# Fitting a nanobody to a maleylpyruvate isomerase family protein

A tryptophan in one of the target's loops stands out in this site, a broad aromatic face amid many glutamates and aspartates. The target is a maleylpyruvate isomerase family protein from the Terrabacteria group, possibly a single domain, and the binder is a nanobody.

Target: MSEQSSEIERNRAELKRMRAIVTRLDDEELSRPVNESWTVAGVLAHVAFWDGRALFLVEKLVRGEPLSPSDEEPEDVDWINDATRPLIHAIPPRRAADLALSLAEAVDERLASLKPELVRKTWPSDPTSPVNASRAEHRGEHLDEIEASLRN

Starting nanobody: QVQLVESGGGLVQAGGSLRLSCAASGSLYRIIAMGWYRQAPGKERELVAAITSSGTTHYADSVKGRFTISRDNAKNTVYLQMNSLKPEDTAVYYCNFVQYGSEIGRGERSRYWGKGTPVTVSS

Modelled complex:
């Protein structure tokens, strides 16, 4: 089994996990705080934001467009997350959850369809690439955080 | 905030060797990749070498077999051993690293650059 197949399988596993969580939670649970700054729905829309960025970059790669300096990983992700937080929390909770699923599905499908030559231009195959094919880790960390917050 | 400090550049004769170091400090959480880029006068910045936290390496074709990237996990330091240097290797060399954000569960990746260390290879 290739490294590409392993990344695709991990992405799919965390997407399946995310779908199960979203299906189980009602609107009240989606509105619960995970911490002082983020609700469950907020964390889900945050996942959607970064999957959406990854999708945009994968689409550029597929079209053969050169990546520009602005496509690189940002220097300070925390201020971006802080700046987006009020907009994210303005999204209705169920819509935020639906966005998380739809963008994860879209980026996972594009990554799974890449020809081998393009796979070699994505992370982790190319450690310098801003096109991150490994979506599972970010999703998994956030899903762990959500589940922990709902247990107590 | 993260600081990258490069060292080890300088003037060297063709065929010689240099070893570059780059130490990362500041708000470090989980470094996932470190690397070296270079920029010669009038040219665009280009990748030289990169190494992931798992040890996977990547090299530009122009340096394969001559340069070796390595990492000291305990010191958050990346090295570039440059052997068989050529005048075409003359450039400012920039350290670069990628990490997750400072808080678990909120991080996507951030990329940081050093100020650069000049390398001149004389014929």
């Amino acid at each position: 089994m290739s490294e590409q197949s392993s990344e695709i399988e991990r992405n799919r596993a965390e997407l399946k996990r995310m779908r199960a969580i979203v299906t189980r939670l009602d609107d009240e649970e989606l509105s619960r705080p995970v911490n002082e700054s983020w609700t469950v729905a907020g964390v889900l829309a945050h996942v959607a934001f970064w999957d959406g960025r990854a999708l945009f970059l994968v689409e550029k790669l597929v079209r053969g467009e050169p990546l520009s300096p602005s496509d690189e990983e940002p220097e300070d992700v925390d201020w971006i997350n802080d700046a987006t937080r009020p907009l994210i929390h303005a999204i209705p909770p169920r819509r935020a959850a639906d966005l998380a699923l739809s963008l994860a599905e879209a980026v996972d499908e594009r990554l799974a369809s890449l020809k081998p030559e393009l796979v070699r231009k994505t992370w982790p195959s190319d450690p310098t690439s801003p096109v991150n094919a490994s979506r599972a880790e970010h999703r998994g960390e956030h899903l762990d955080e959500i589940e922990a917050s709902l247990r107590n | 905030q993260v600081q990258l400090v490069e060292s080890g550049g300088g003037l060297v004769q063709a065929g010689g060797s240099l070893r570059l170091s780059c130490a990362a400090s500041g708000s470090l959480y989980r470094i996932i990749a470190m690397g070296w880029y270079r920029q010669a006068p009038g040219k665009e910045r280009e990748l030289v070498a990169a190494i992931t936290s798992s040890g996977t390496t990547h090299y530009a074709d122009s340096v394969k077999g001559r340069f070796t990237i390595s990492r000291d996990n305990a010191k958050n330091t990346v090295y570039l051993q440059m052997n068989s240097l050529k005048p075409e290797d003359t450039a400012v060399y920039y350290c670069n690293f990628v990490q997750y954000g400072s808080e678990i569960g909120r991080g996507e990746r951030s990329r940081y650059w050093g100020k650069g260390t000049p390398v001149t290879v004389s014929s």

The structures and binding effects here, however believable, are computed and not measured. Numbering runs sequentially along each chain, with no antibody scheme. Each trial makes one swap in the incumbent, the best design so far.

## CDR3 between the acidic loop and the helices

The first trial is Ser110→Tyr in CDR3, and predicted binding is much weaker. Serine hydrogen-bonds to the backbone of the target's Glu75 and Val77. With tyrosine, no reliable complex emerges, perhaps because the ring cannot fit so close to the target's main chain.

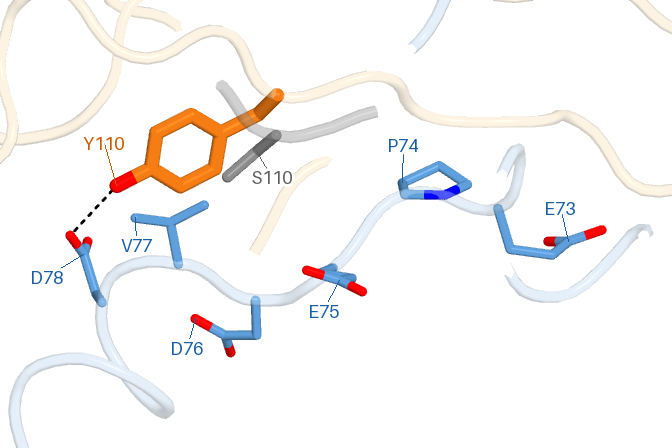
Ser110→Tyr near the target's Glu75 and Val77, with the old side chain gray, the new one orange and target residues blue. Only one of the repeated predictions is pictured each time, with dashes for its possible hydrogen bonds; the description keeps to bonds found in a majority of the models.

Glu108→His, in the same loop, is expected to hurt badly. The glutamate lies against the target's Trp50 and forms a salt bridge with Arg135. Histidine offers no negative charge for that pairing, though the variant's placement is too uncertain to show what happens.

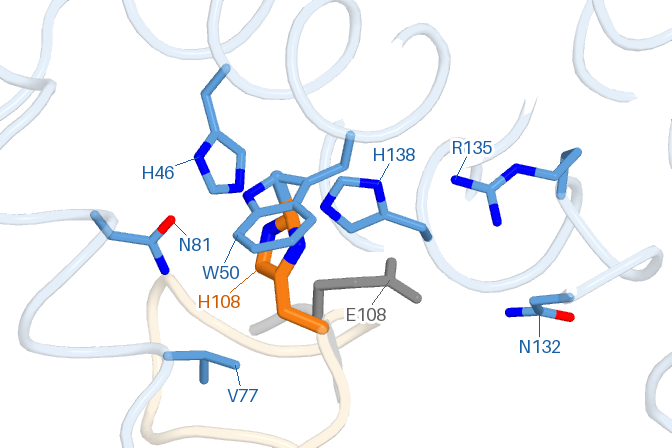
Glu108→His with the target's Trp50, Arg135 and His138.

## CDR2 and the loop around Pro127

With His58→Lys in CDR2, the modelled interaction gets stronger. Histidine simply rests on the target's Pro127. Lysine keeps that contact, adds packing and a salt bridge with Asp126, and hydrogen-bonds to Thr128. Its reach and positive tip appear to suit this loop, and Lys58 joins the incumbent.

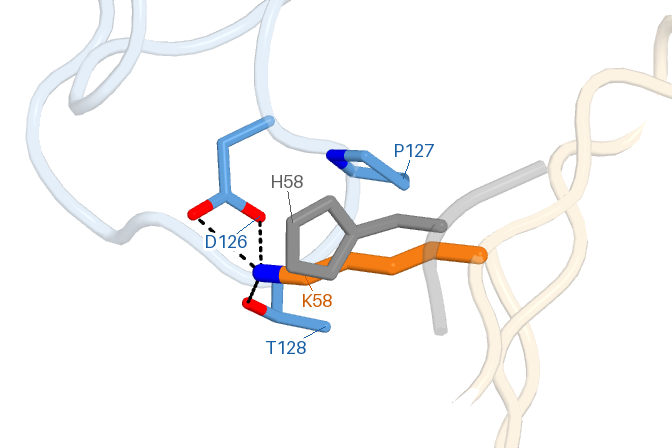
His58→Lys beside the target's Asp126, Pro127 and Thr128.

## CDR3 from Trp123 to Glu145

Arg109→Glu in CDR3 makes predicted binding far weaker. Arginine packs against the target's Glu73, Trp123 (the loop tryptophan) and Asn132, pairs with Glu73's charge and hydrogen-bonds to the Ser129 backbone. Glutamate engages only Asn132, and the binder's Arg111 also loses its salt bridge to Glu73. An acid probably sits poorly beside that carboxylate.

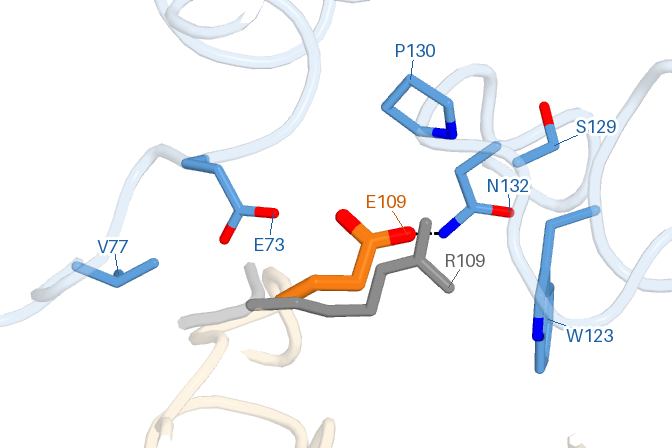
Arg109→Glu among the target's Glu73, Trp123, Ser129 and Asn132.

Arg109→Ile is also expected to hurt greatly. Isoleucine retains only the packing on Asn132, and the binder's Arg111 stops packing on Glu72 and Glu73. Since isoleucine is neutral, repulsion cannot be the whole story here: arginine's length and polar tip likely matter too.

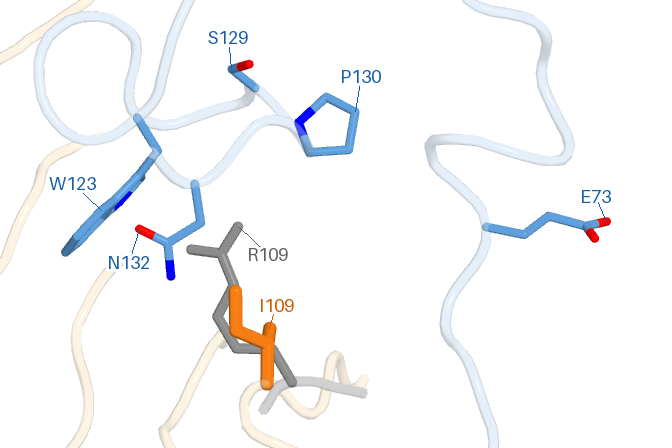
Arg109→Ile with the target's Glu73, Trp123 and Asn132.

For Gly107→Asn in CDR3, predicted binding is about the same. Glycine only grazes the target's His138 and Glu141, while asparagine packs on both, reaches Glu137 and hydrogen-bonds to Glu141. The binder's Ser102 and Ser110 lose hydrogen bonds, which may cancel the gain. Glycine stays.

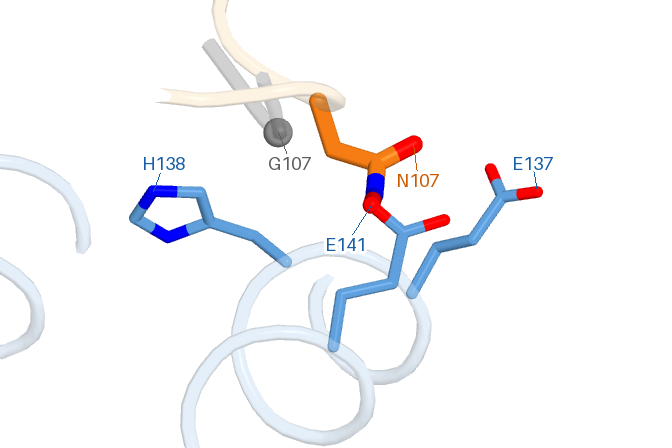
Gly107→Asn against the target's Glu137, His138 and Glu141.

Next door, Arg106→Glu leaves the modelled interaction essentially unchanged. Arginine's salt bridges to the target's Glu141 and Glu145 give way to a faint touch on His138. The contacts do not explain why this costs so little, and the incumbent keeps arginine.

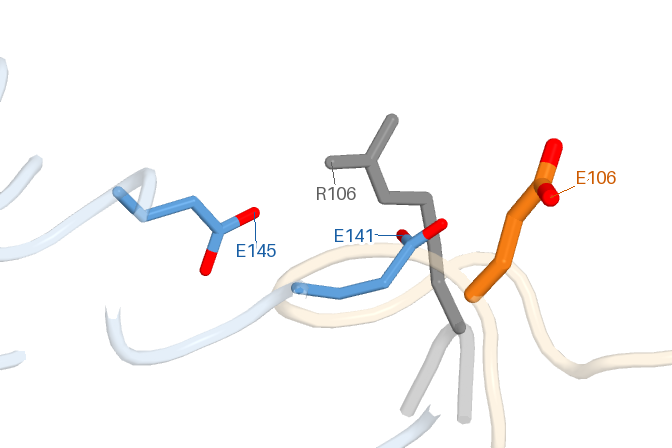
Arg106→Glu near the target's Glu141 and Glu145.

Predicted binding becomes much weaker with Ser110→Lys. In the incumbent, serine hydrogen-bonds to the backbone of the target's Pro74 and Val77. Lysine instead packs on Val77 and forms a salt bridge with Asp78, while the binder's Ser102 loses its hydrogen bonds to that aspartate. Together with tyrosine, this suggests that the position needs a small side chain.

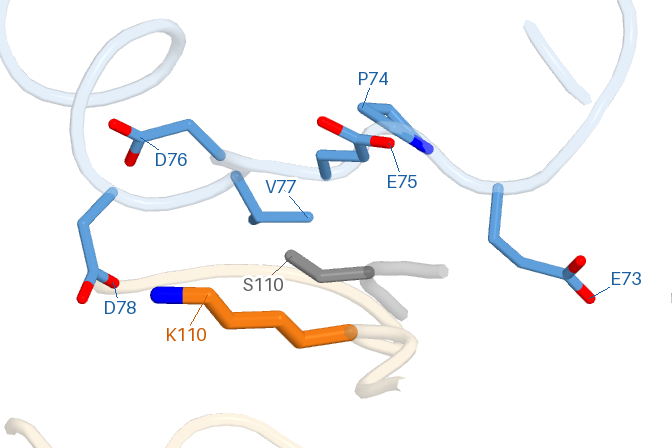
Ser110→Lys alongside the target's Pro74, Val77 and Asp78.

Arg109→Tyr is expected to hurt severely. The variant has no dependable docked position to compare with arginine's contacts around Glu73 and Trp123. A rigid, neutral ring seems a poor substitute for a long, flexible cation, even beside a tryptophan.

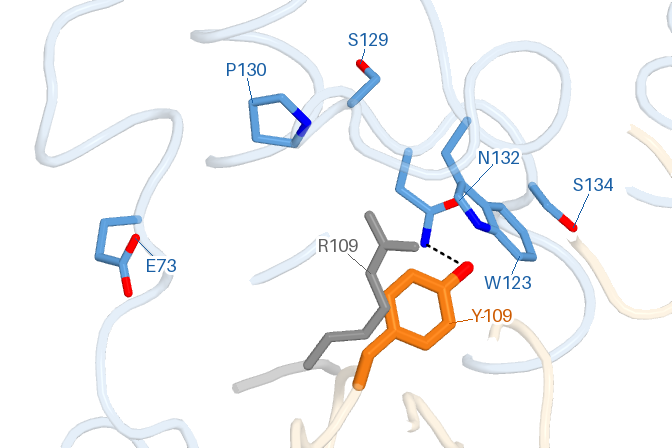
Arg109→Tyr near the target's Glu73, Trp123 and Asn132.

## CDR1 and CDR2 beside the main loop

In CDR1, Tyr29→Phe makes the modelled interaction far weaker. Tyrosine only brushes the target's Asp78, yet removing its hydroxyl leaves no trustworthy complex. So light a contact does not account for the result; an effect on the binder's own loop shape is one possibility.

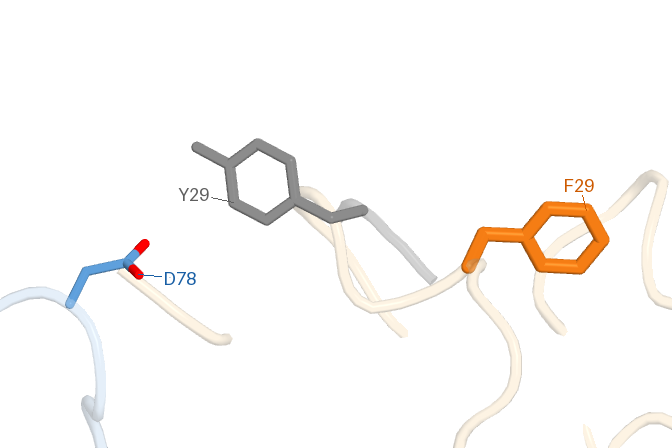
Tyr29→Phe near the target's Asp78, with the variant laid onto the earlier design's pose.

After Lys58→Asn in CDR2, predicted binding is weaker. Asparagine still touches the target's Pro127 but gives up the Asp126 salt bridge and the Thr128 hydrogen bond. It resembles the original histidine in this, supporting the idea that lysine's length and charge are what count.

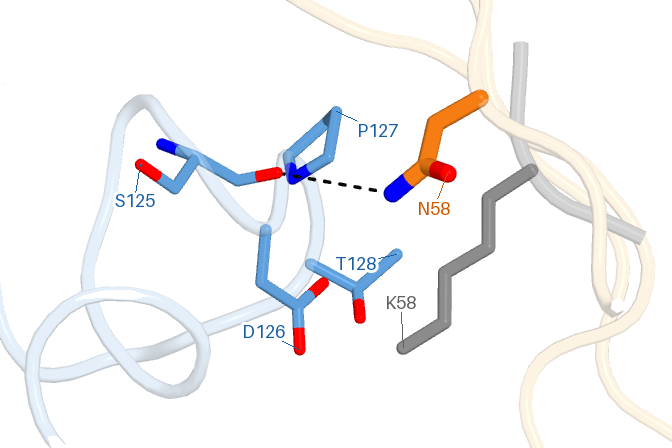
Lys58→Asn with the target's Asp126, Pro127 and Thr128.

## CDR3 at Trp50 and Glu73

Glu108→Met is expected to hurt. Methionine preserves the packing on the target's Trp50 and reaches Val77, but drops the His138 contact and the Arg135 salt bridge. The binder's Ser102 also lets go of Asp78. Both methionine and histidine lack the carboxylate, so it is probably the valuable feature.

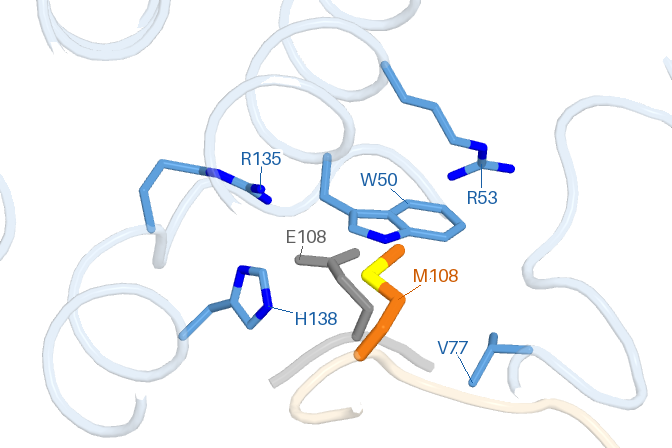
Glu108→Met among the target's Trp50, Val77, Arg135 and His138.

The modelled interaction gets weaker with Arg109→Asn, though less so than with the earlier swaps here. Asparagine packs on the target's Glu73 without a salt bridge and misses Trp123, Ser129 and Asn132. The binder's Arg106 picks up a salt bridge to Asp78, which might soften the loss.

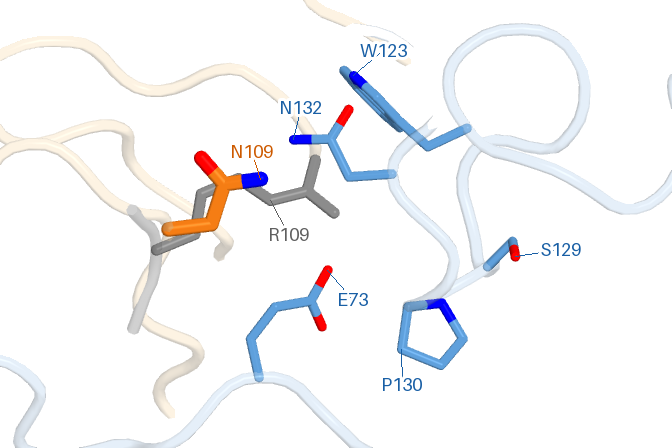
Arg109→Asn beside the target's Glu73, Trp123 and Asn132.

## CDR1 near Pro127

With Ala33→Val in CDR1, predicted binding is stronger. Either side chain makes only glancing contact with the target's Pro127. Elsewhere, the binder's Val98 gains packing on Glu73, while Lys58 loses packing on Asp126 and Ser110 its bond to Pro74. These shifts offer no clear explanation, although the branched side chain may steady the binder's loops. Val33 is carried forward.

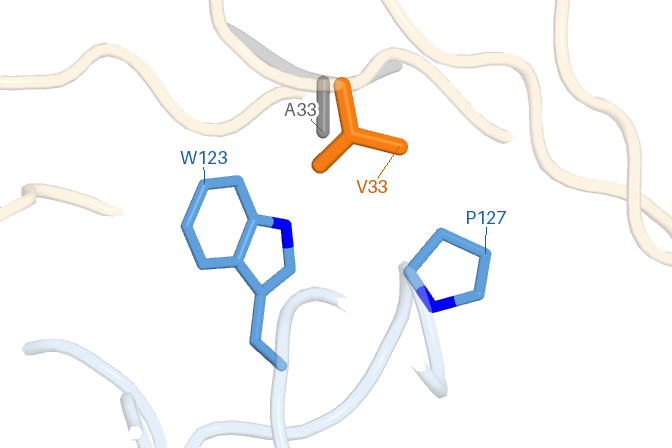
Ala33→Val near the target's Trp123 and Pro127.

## CDR3 across the loops and helices

Gly107→Ser makes no appreciable difference to predicted binding. Serine packs on the target's Glu137 and His138, where glycine only skims His138, but the binder's Tyr100 loses its packing on Glu137. As with asparagine, a modest polar side chain seems tolerated without benefit, and the incumbent stands.

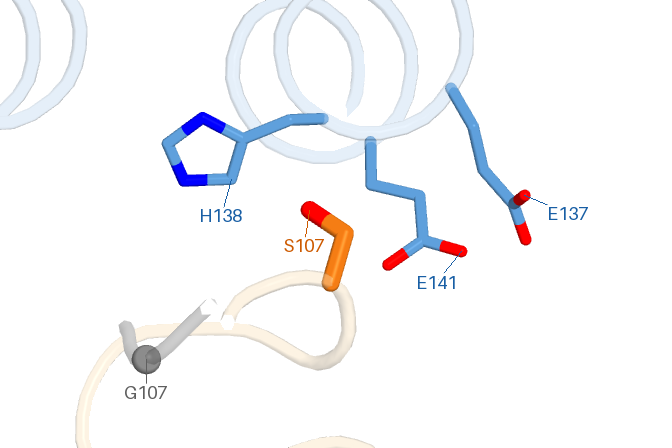
Gly107→Ser by the target's Glu137, His138 and Glu141, with the old binder laid onto the new pose.

Arg109→Thr is expected to hurt a great deal. Arginine's span across the target's Glu73, Trp123, Ser129 and Asn132 shrinks to slight contact with Glu73, Pro74 and Val77. The binder's Arg111 and Tyr112 also lose packing on Glu72 and Glu75, respectively. Again, arginine's combination of reach and charge looks hard to replace.

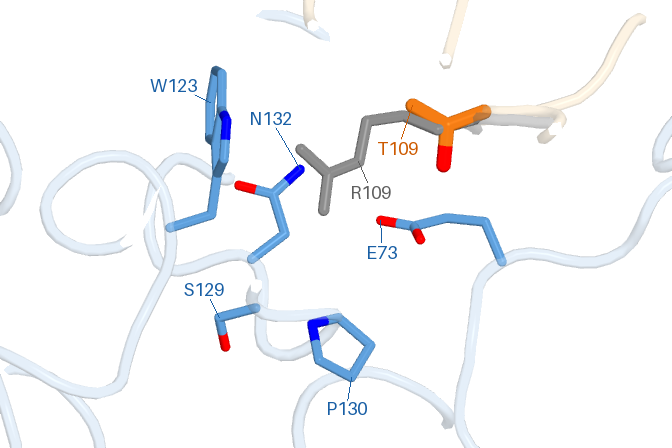
Arg109→Thr with the target's Glu73, Trp123 and Asn132.

Ile104→Arg, earlier in CDR3, makes the modelled interaction stronger. Isoleucine hardly engages the target's His142 and Glu145. Arginine packs on Asp78, bonds to it through its own backbone and forms a salt bridge with Asp82, a plausible match for this acidic helix. The binder's Arg45 gains a salt bridge to Glu72 and Tyr100 engages Glu141, while Arg30 loses Glu141 and Ser110 its bond to Val77. Arg104 enters the incumbent.

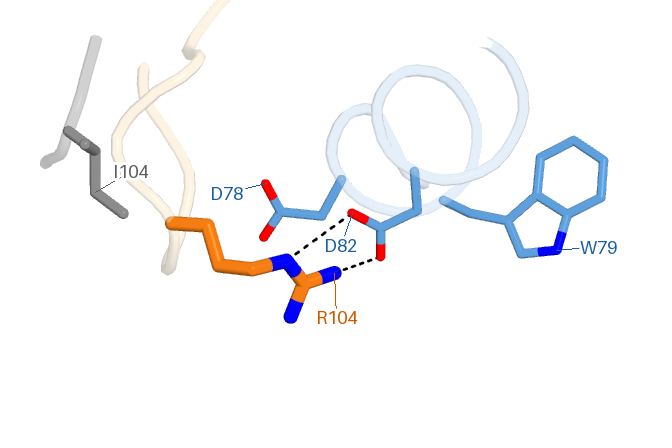
Ile104→Arg at the target's Asp78, Trp79 and Asp82, with the old binder laid onto the new pose.

Tried on this new incumbent, Arg106→Glu again leaves predicted binding about level. Arginine now packs on the target's Trp38, His46, Asn81 and His142, with a salt bridge to Glu145. Glutamate hydrogen-bonds to Trp38 and Asn81, and through its backbone to His46, His138 and His142, but sits near the like charges of Asp78 and Asp82. Gains and losses may balance, and arginine stays.

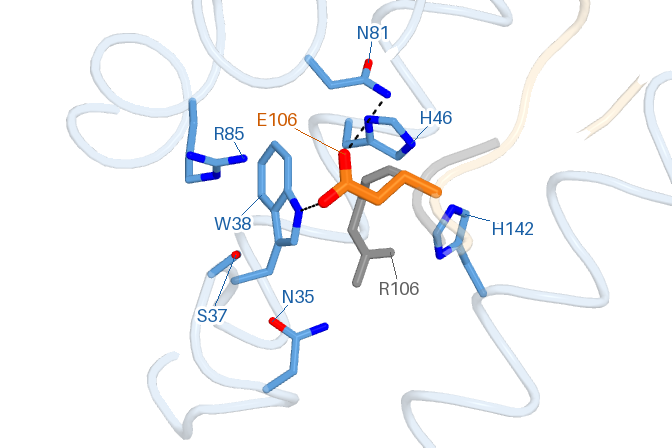
Arg106→Glu among the target's Trp38, His46, Asn81 and His142.

## The whole interface

The best design carries Ala33→Val + His58→Lys + Ile104→Arg. Its predicted binding is much stronger than the starting nanobody's, and its interface is modelled with confidence.

Final nanobody: QVQLVESGGGLVQAGGSLRLSCAASGSLYRIIVMGWYRQAPGKERELVAAITSSGTTKYADSVKGRFTISRDNAKNTVYLQMNSLKPEDTAVYYCNFVQYGSERGRGERSRYWGKGTPVTVSS

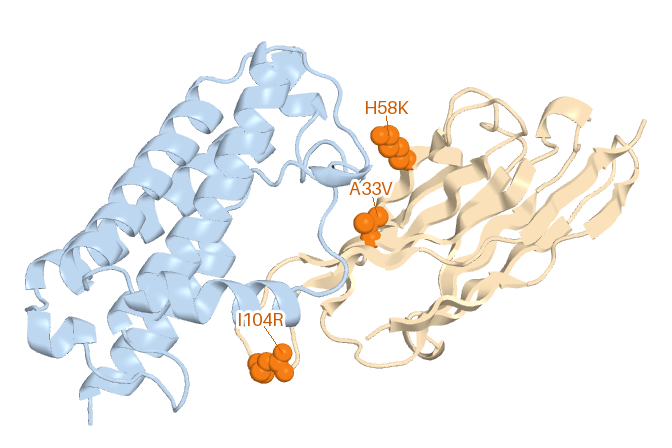
The final complex, with the target pale blue, the binder pale orange and side chains that differ from the start as orange spheres.

The predictions favor long, positive side chains at particular binder positions: Lys58 for the target's Asp126 loop, Arg104 for Asp78 and Asp82, and Arg109 between Glu73 and Trp123. Arg109 outperforms every replacement tried, although its final modelled contacts are packing alone. Position 108 prefers an acid facing the target's Arg135. The binder's Arg30, Arg45, Tyr100, Ser102, Arg111 and Tyr112 also engage the acidic surface, but their individual contributions are untested.

The predictions also favor a small serine at 110, tyrosine at 29 and valine at 33, though the contacts explain the last two poorly. Positions 106 and 107 tolerate the swaps tried without gaining from them. Avoid bulk at 110, removing the charge at 58, 108 or 109, and assuming that every new salt bridge helps: on this target, a side chain can gain one while its neighbours lose their hold.